The target is bacterial guanyl-specific ribonuclease Sa: MRRAVQARWWLFIGLLLCLPPFAQARSHHSHVADAGPAISVADLPPEARTTWRLIRHGGDFPYRRDGVVFGNYEHVLPQRPRGYYHEYTVKTPGARDRGARRIVCGVVPECYYTDNHYRTFRRIEE

The starting antibody Fv, numbered sequentially along its heavy (H:) and light (L:) chains, is: VH: EVQLVESGGGLVQPGGSLRLSCAASEFTVSNYAMSWVRQAPGKGLEWVSVITERGLIGYADSVKGRFTISRDNSKNTLYLQMNSLRAEDTGVYYCARIDGQVLDYWGQGTLVTVSS VL: DIQMTQSPSSLSASVGDRVTITCQASQDIDYSVNWYQQKPGKAPKLLIFDASSLETGVPSRFSASGSGTDFTFTISSLQPEDIATYYCHQGYDLIFTFGQGTRLEIK

This is the structural model for those sequences.
């Protein structure tokens, strides 16, 4: 259920539109590339490409925690209101658990790939 | 399967020290956020400390300045150094792995008793 | 710190009963509530995450709902193996606060 998050998000958007230039300057400091070098979709591991396609086009995600909010507690990704980022598991071949691979997205196509459990991210580019 | 095994608990006098260890298997401790959570006898769960994937550290106010969380990548082990122990520190200490917003794997716990 | 106020602190119910446990957060935490089961002498185990989603292998008699500040955990038909203490937990920030727990007994 995401109605409370969406309502809070829209309220924040409305407030930002009414705020002075200082608030807009703060929004412009939300940087695109706090993560390392970008990675193209073609260069993603096959399992990551599969997850990326599910995110873009819809479908059944294989892990129960797929689509939950990513908290960005360490601010590795650009700072956004809580609820902006959602995470998805990328299958690690041979792993019995979720493994360490994730794709984290804000508003599609803004997505980031990690293979080391949120320690570092690479922006995914088409 | 992922396993966490705590050790190092025991009986200690007030003002004493203990070091708890949490040996991890089937994942690399330094790649995950990890937490210590304790439980006094007959009481609820109390968060004690966290170390994040990138090494940010947090402590509960009740232990700040006395406890130190750390990890040793060569031994794949999480530690809790406990100094200046008090009677109210008595309890079972669990280590737990953090995956996103949840504590997905827990150890069996190790008992710490602080008593004269 | 975000406080999680859980009630009741203890509960006694018969097999087959519907059991309800509530948890209130001291601030809006959206859907960032998880529920854990701790059977006597055992470590806690994750049952429910993201306010309402069941973890793998958790029986369908367990459910939960809520958002913002008010959260509810339900066992639709209590079974003997459900004797445990249940905890809500907020995952909104890194200070992972738990509710006080609800000790559930069969009778």
């Amino acid at each position: 259920m995401r109605r409370a998050v969406q309502a809070r998000w829209w309220l924040f958007i409305g407030l930002l539109l009414c705020l002075p230039p200082f608030a807009q300057a703060r929004s412009h400091h939300s940087h695109v590339a706090d993560a390392g070098p970008a990675i193209s979709v073609a260069d993603l591991p096959p399992e990551a490409r599969t997850t990326w396609r599910l995110i873009r086009h819809g479908g059944d995600f294989p892990y129960r925690r797929d689509g939950v909010v990513f908290g960005n507690y360490e601010h590795v990704l650009p700072q956004r209101p809580r609820g902006y980022y959602h995470e998805y598991t990328v299958k690690t071949p041979g792993a019995r658990d979720r493994g360490a691979r994730r794709i984290v997205c804000g508003v599609v196509p803004e997505c980031y790939y990690t293979d080391n459990h949120y320690r570092t991210f690479r922006r995914i580019e088409e | 399967e992922v396993q966490l095994v705590e050790s190092g608990g025991g009986l200690v006098q007030p003002g004493g020290s203990l070091r708890l260890s949490c040996a991890a298997s089937e994942f690399t401790v330094s790649n995950y956020a990890m937490s210590w959570v304790r439980q006094a006898p007959g009481k609820g769960l109390e968060w004690v400390s966290v170390i994040t994937e990138r090494g940010l550290i947090g402590y509960a106010d009740s232990v700040k300045g006395r406890f130190t969380i750390s990890r040793d990548n060569s031994k794949n082990t999480l530690y809790l150094q406990m100094n200046s122990l008090r009677a109210e520190d008595t309890g079972v200490y669990y280590c737990a792995r953090i995956d996103g917003q949840v504590l997905d794997y827990w150890g069996q716990g190790t008992l710490v008793t602080v008593s004269s | 710190d975000i406080q999680m106020t859980q009630s009741p602190s203890s509960l006694s119910a018969s097999v087959g009963d519907r059991v309800t446990i509530t948890c209130q957060a001291s601030q809006d935490i959206d859907y960032s509530v998880n529920w854990y089961q701790q059977k006597p002498g055992k470590a806690p185990k994750l049952l429910i995450f993201d306010a309402s989603s069941l973890e793998t292998g958790v029986p369908s008699r367990f459910s939960a709902s809520g958002s913002g500040t008010d959260f509810t955990f339900t066992i639709s038909s209590l079974q003997p193996e459900d004797i445990a203490t249940y905890y809500c937990h907020q995952g909104y920030d890194l200070i992972f606060t738990f509710g006080q727990g609800t000790r559930l007994e069969i009778k």

Every structure and outcome here is predicted, and none is measured.

## Round 1: Two aromatic rings

Carrying H:p.Asp104Tyr + L:p.Gly91Phe, the binder is predicted to attach far less firmly than its parent, the best design so far. In the parent, H:Asp104 grazes target Arg65, and the L:Gly91 backbone hydrogen-bonds to Tyr73 (unprefixed residues are the target's). The variant cannot be placed reliably, so contacts cannot explain the loss. Only improvements are carried forward.

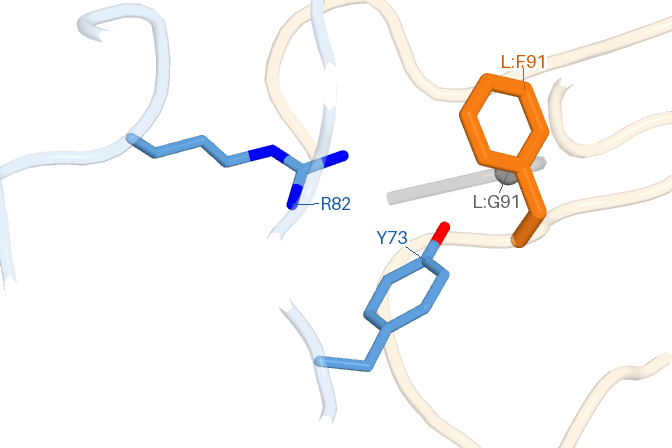
L:p.Gly91Phe near Tyr73 and Arg82, with the old residue gray, the new one orange and the target blue. In every panel, a dashed line is a polar contact in that particular model; only those that persist from model to model count as bonds in the text.

## Round 2: H:Arg97

With H:p.Arg97Asn, the modelled grip stays about the same. The salt bridge to Asp97 disappears, and asparagine finds no lasting partner. The pose shifts, adding backbone hydrogen bonds from H:Asn31 to His117 and from H:Gly100 to Tyr118, which may compensate.

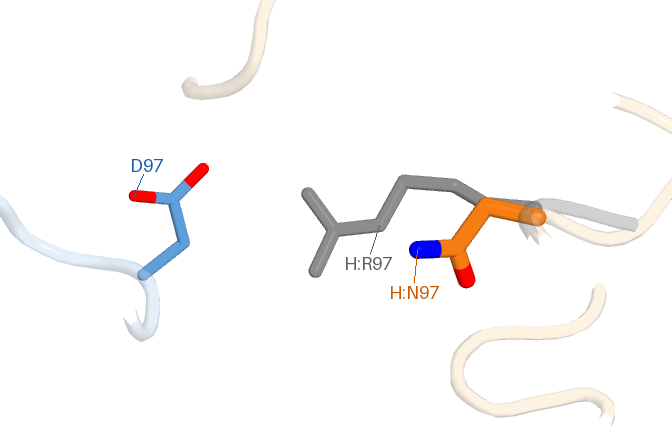
H:p.Arg97Asn beside target Asp97.

## Round 3: Both CDR3 loops

The binder carrying H:p.Ile98Leu + H:p.Asp104Lys + L:p.Gly91Arg + L:p.Tyr92Phe falls far below the parent in predicted binding. The original residues meet His117, Arg65, Tyr73 and Arg82, respectively. Added positive charge may suit this arginine-rich surface poorly, but no trustworthy pose emerges to support that idea.

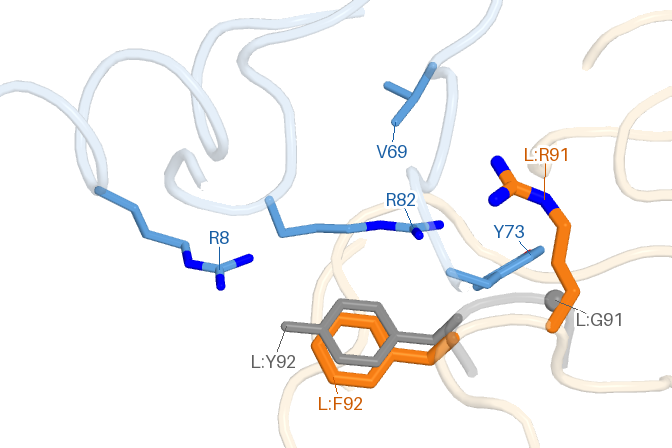
L:p.Tyr92Phe + L:p.Gly91Arg laid onto the parent's pose, near Tyr73 and Arg82.

## Round 4: L:Asp30

Introducing L:p.Asp30Tyr leaves predicted affinity about level. A salt bridge to Arg82 gives way to a ring resting against Val69, Arg82 and Gly83, while H:Gln101 loses its hydrogen bond to Arg82. Packing seems to offset the lost polar contacts.

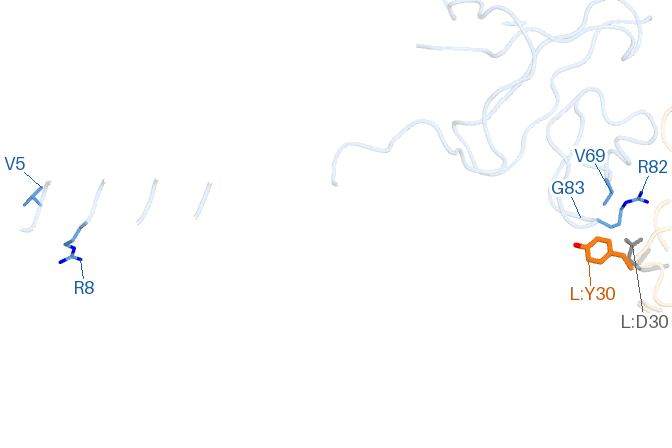
L:p.Asp30Tyr with Val69, Arg82 and Gly83.

## Round 5: H:Ile57

The H:p.Ile57Thr variant's computed binding parallels the parent's. Neither side chain at this CDR-H2 position consistently reaches the target. A salt bridge appears between H:Asp104 and Arg65, without evident benefit.

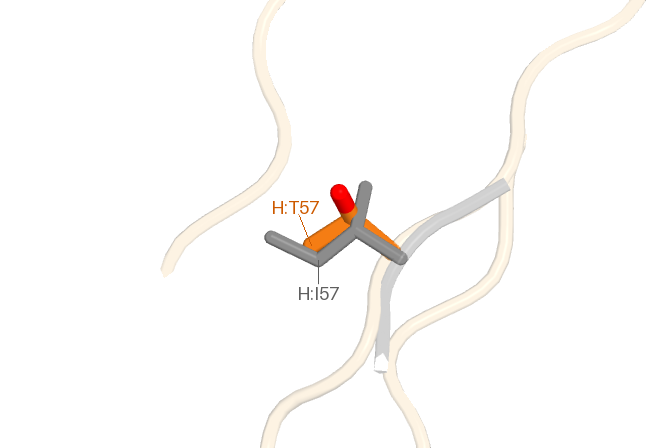
H:p.Ile57Thr, with no target residue close enough to draw.

## Round 6: H:Asp99 and L:Gly91

For H:p.Asp99Glu + L:p.Gly91Tyr, the computed effect on binding is negative. Glutamate preserves the salt bridges to Arg65, Arg98 and Arg102, and L:Tyr91 keeps the backbone bond to Tyr73. However, the binder shifts, losing hydrogen bonds from H:Tyr32 to Gly99 and from H:Gln101 to Arg82. Accommodating larger side chains may cost contacts elsewhere.

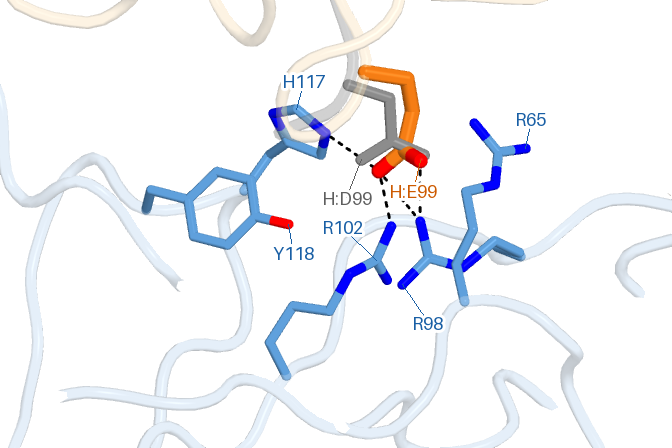
H:p.Asp99Glu among Arg65, Arg98 and Arg102.

## Round 7: H:Gly100 and L:Tyr31

Carrying H:p.Gly100Asn + L:p.Tyr31Arg, the binder is expected to attach far more firmly. Where glycine only skimmed the target, H:Asn100 hydrogen-bonds to the Val69 and Gly71 backbones and nestles against Phe70, Glu87 and Tyr118. A small amide plausibly suits this space because it both fills it and pairs with exposed backbone. H:Asp99 also gains a hydrogen bond to Tyr118.

Neither L:Tyr31 nor L:Arg31 holds a contact, but the edits are not tested separately, so the gain belongs to the pair. Both enter the parent.

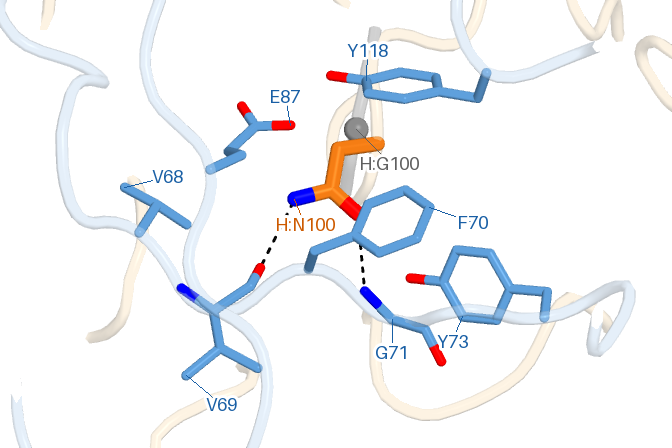
H:p.Gly100Asn with Val69, Phe70, Gly71, Glu87 and Tyr118.

## Round 8: Edits across three loops

With H:p.Gln101Glu + H:p.Val102Phe + L:p.Arg31Ser + L:p.Phe96His, the modelled grip is far worse. H:Glu101 forms a salt bridge with Arg82, H:Phe102 leans on Arg65, and the light-chain replacements make little or no contact. Meanwhile, H:Asn100 loses Gly71 and Tyr118, and H:Arg97 approaches the like-charged Arg65. These indirect changes may outweigh the new contacts.

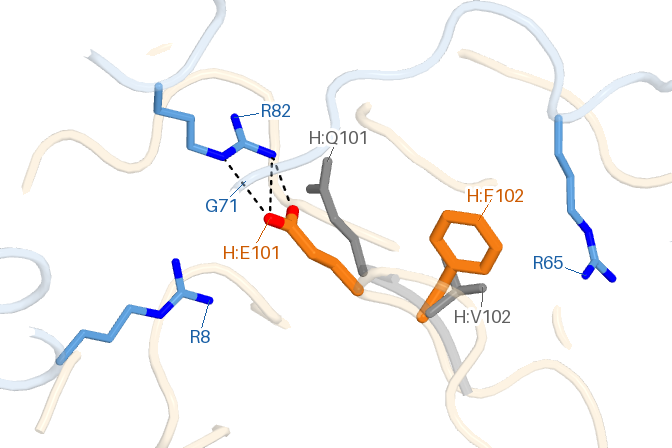
H:p.Gln101Glu + H:p.Val102Phe near Arg65 and Arg82, with the parent laid onto the new pose.

## Round 9: H:Gln101

The binder carrying H:p.Gln101Glu alone roughly matches the parent in predicted binding. Hydrogen bonds to Arg82 and the Val69 backbone are exchanged for a salt bridge to Arg82, apparently an even trade. The loss in round 8 therefore probably involves its other edits.

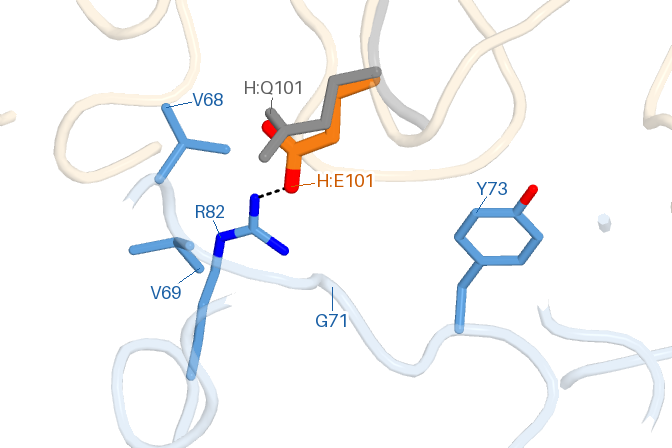
H:p.Gln101Glu with Val69 and Arg82.

## Round 10: H:Gln101 and L:Asp93

Introducing H:p.Gln101Glu + L:p.Asp93Thr keeps computed affinity about the same. The salt bridge to Arg82 forms again, while the L:Gly91 and L:Tyr92 backbones release that arginine. L:Thr93, like the aspartate, only brushes Tyr73.

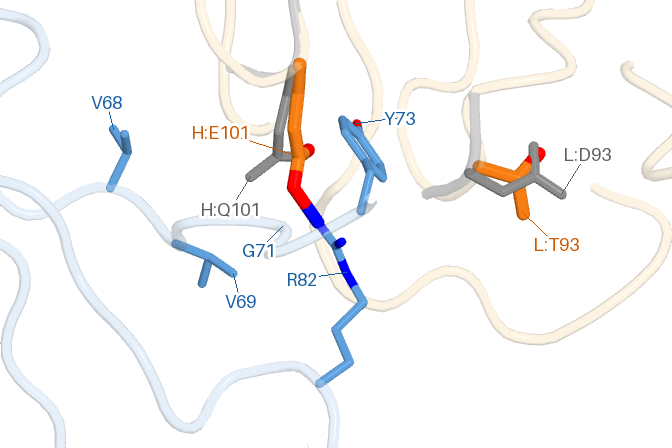
H:p.Gln101Glu + L:p.Asp93Thr near Tyr73 and Arg82.

## Round 11: L:Phe49

The L:p.Phe49Tyr variant underperforms the parent in modelled binding. This framework phenylalanine lies against Arg64, Arg65 and Val68. Tyrosine keeps the latter two but meets Arg64 through a hydrogen bond to its backbone. Burying a hydroxyl may cost more than the bond returns.

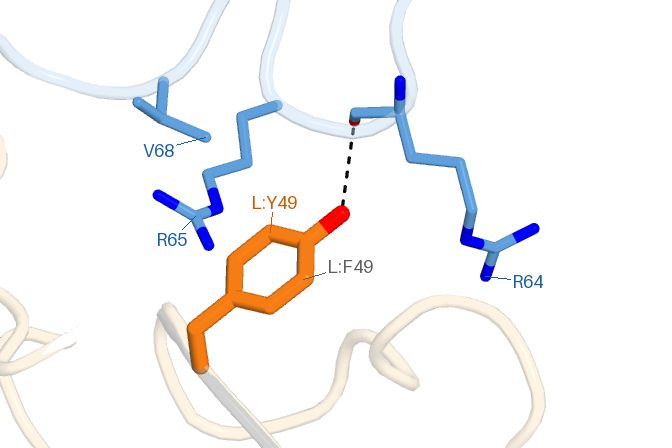
L:p.Phe49Tyr with Arg64, Arg65 and Val68, the parent laid onto the new pose.

## Round 12: L:Ser53 and L:Tyr92

For L:p.Ser53Asn + L:p.Tyr92Phe, the computed effect on binding is essentially flat. L:Asn53 just reaches Val68, where serine had no regular partner. L:Phe92 retains the packing and backbone bond with Arg82, suggesting that the tyrosine hydroxyl is dispensable.

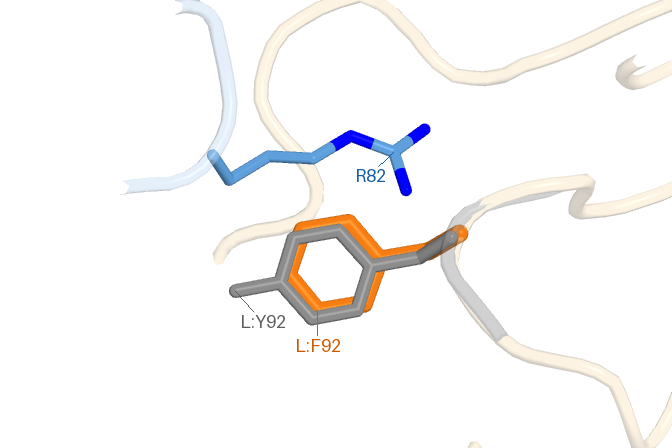
L:p.Tyr92Phe beside Arg82.

## Round 13: H:Tyr32

Carrying H:p.Tyr32Trp, the binder is predicted to attach more firmly. Tyrosine rests only on His117, whereas the broader indole also covers Gly99 and Ala100, whose minimal side chains let a flat ring approach closely. Some CDR-H3 hydrogen bonds are lost as other contacts form, but the wider packing appears to prevail. The edit joins the parent.

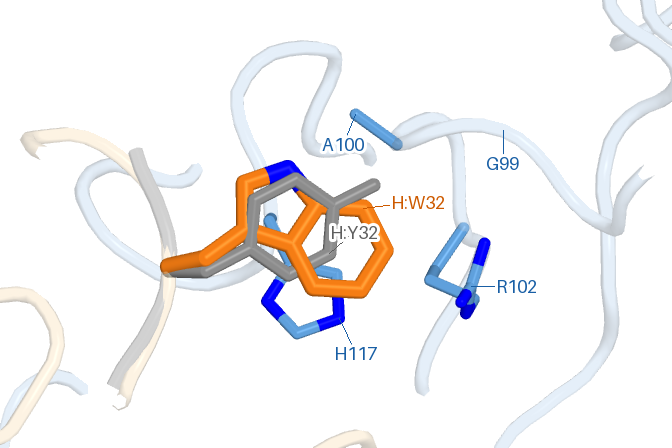
H:p.Tyr32Trp with Gly99, Ala100 and His117.

## Round 14: Neighbours in CDR-H1

With H:p.Asn31Asp + H:p.Trp32Tyr, the predicted grip is worse. H:Asp31 turns simple packing against Arg119 into a salt bridge, but the return to tyrosine uncovers Gly99 and Ala100. Given round 13, losing the indole is the likely cost, and the new charge pair does not repay it.

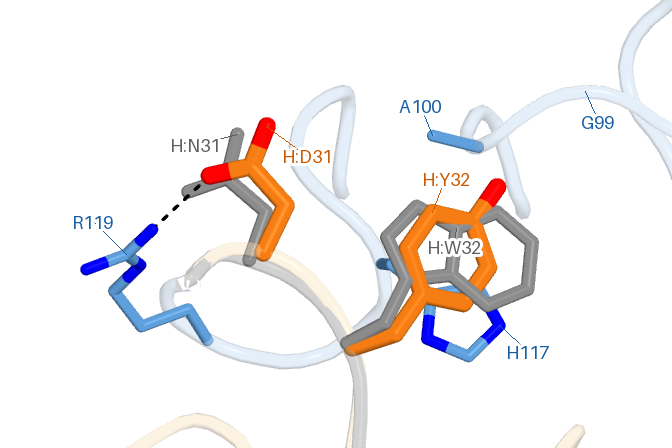
H:p.Asn31Asp + H:p.Trp32Tyr near Gly99, Ala100, His117 and Arg119, with the parent laid onto the new pose.

## Round 15: Edits across four loops

The binder carrying H:p.Ser30Arg + H:p.Gln101Glu + L:p.Asp30Tyr + L:p.Tyr92Leu outperforms the parent in predicted binding. Arg82 switches its salt bridge from L:Asp30 to H:Glu101, with L:Tyr30 and L:Leu92 lying against it, although the backbone bonds of L:Tyr92 are lost. The pose shifts, and H:Glu53 gains a hydrogen bond to Tyr73. H:Arg30 sits near the like-charged Arg119, an unlikely benefit in itself.

The glutamate and tyrosine edits are each neutral alone in earlier parents, so they may cooperate here, but no single edit can be credited. All four are kept.

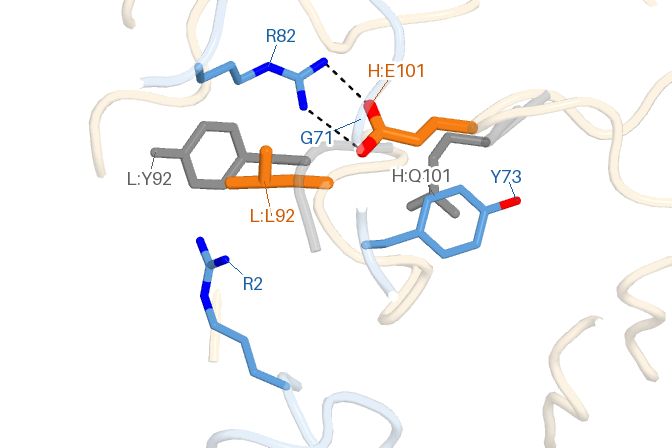
L:p.Tyr92Leu + H:p.Gln101Glu near Tyr73 and Arg82, with the parent laid onto the new pose.

## Round 16: CDR-H1, CDR-H2 and CDR-L3

Introducing H:p.Trp32Ile + H:p.Glu53Tyr + L:p.Leu92Gln + L:p.Leu94Met sharply lowers predicted affinity. H:Ile32 no longer covers Gly99 and Ala100, and H:Tyr53 lacks glutamate's hydrogen bonds to Tyr73 and His117. In the shifted pose, L:Gln92 adds a hydrogen bond to Arg82 and L:Met94 stays against Tyr73. The heavy-chain losses offer a plausible but unproven explanation, and the parent stands.

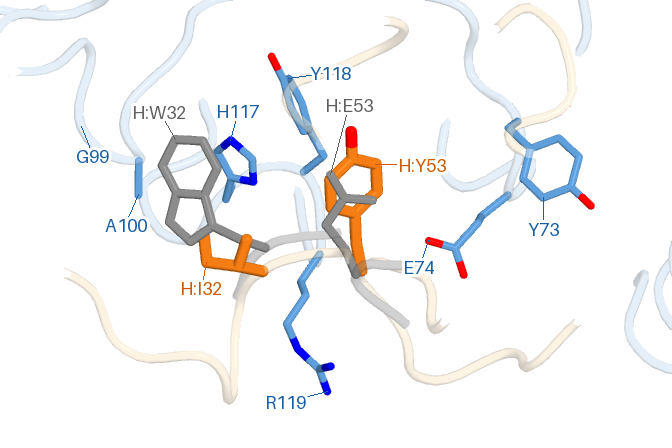
H:p.Glu53Tyr + H:p.Trp32Ile with Tyr73, Gly99, Ala100 and His117.

## What the predictions favor

The best design combines the edits of rounds 7, 13 and 15, and is predicted to bind far better than the start: VH: EVQLVESGGGLVQPGGSLRLSCAASEFTVRNWAMSWVRQAPGKGLEWVSVITERGLIGYADSVKGRFTISRDNSKNTLYLQMNSLRAEDTGVYYCARIDNEVLDYWGQGTLVTVSS VL: DIQMTQSPSSLSASVGDRVTITCQASQDIYRSVNWYQQKPGKAPKLLIFDASSLETGVPSRFSASGSGTDFTFTISSLQPEDIATYYCHQGLDLIFTFGQGTRLEIK

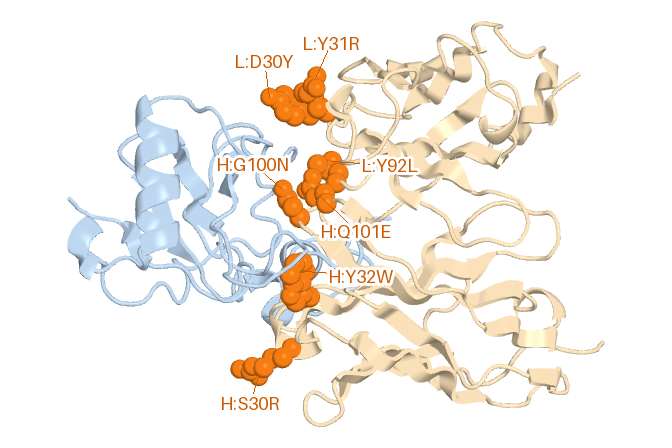
The final complex, with the target pale blue, the binder pale orange and the changed side chains as orange spheres.

The predictions favor acids facing the target's arginines: H:Asp99 among Arg65, Arg98 and Arg102, supported by H:Asp104 and L:Glu55 at Arg65. They also favor a broad ring, H:Trp32, over Gly99, Ala100 and His117, and a hydroxyl-free ring, L:Phe49, against Arg64, Arg65 and Val68. Single edits support both ring choices.

Evidence from combined edits favors a small amide, H:Asn100, at the Val69 and Gly71 backbones, and a hydrogen-bond acceptor, H:Glu53, at Tyr73 and His117. Around Arg82, it favors the charge of H:Glu101 together with packing from L:Tyr30 and L:Leu92.

The models argue against shrinking H:Trp32, and suggest caution in enlarging L:Gly91 or replacing H:Asp104, though those two are only ever edited alongside others. A new salt bridge or hydrogen bond does not by itself raise predicted affinity, so weigh each against the contacts it displaces.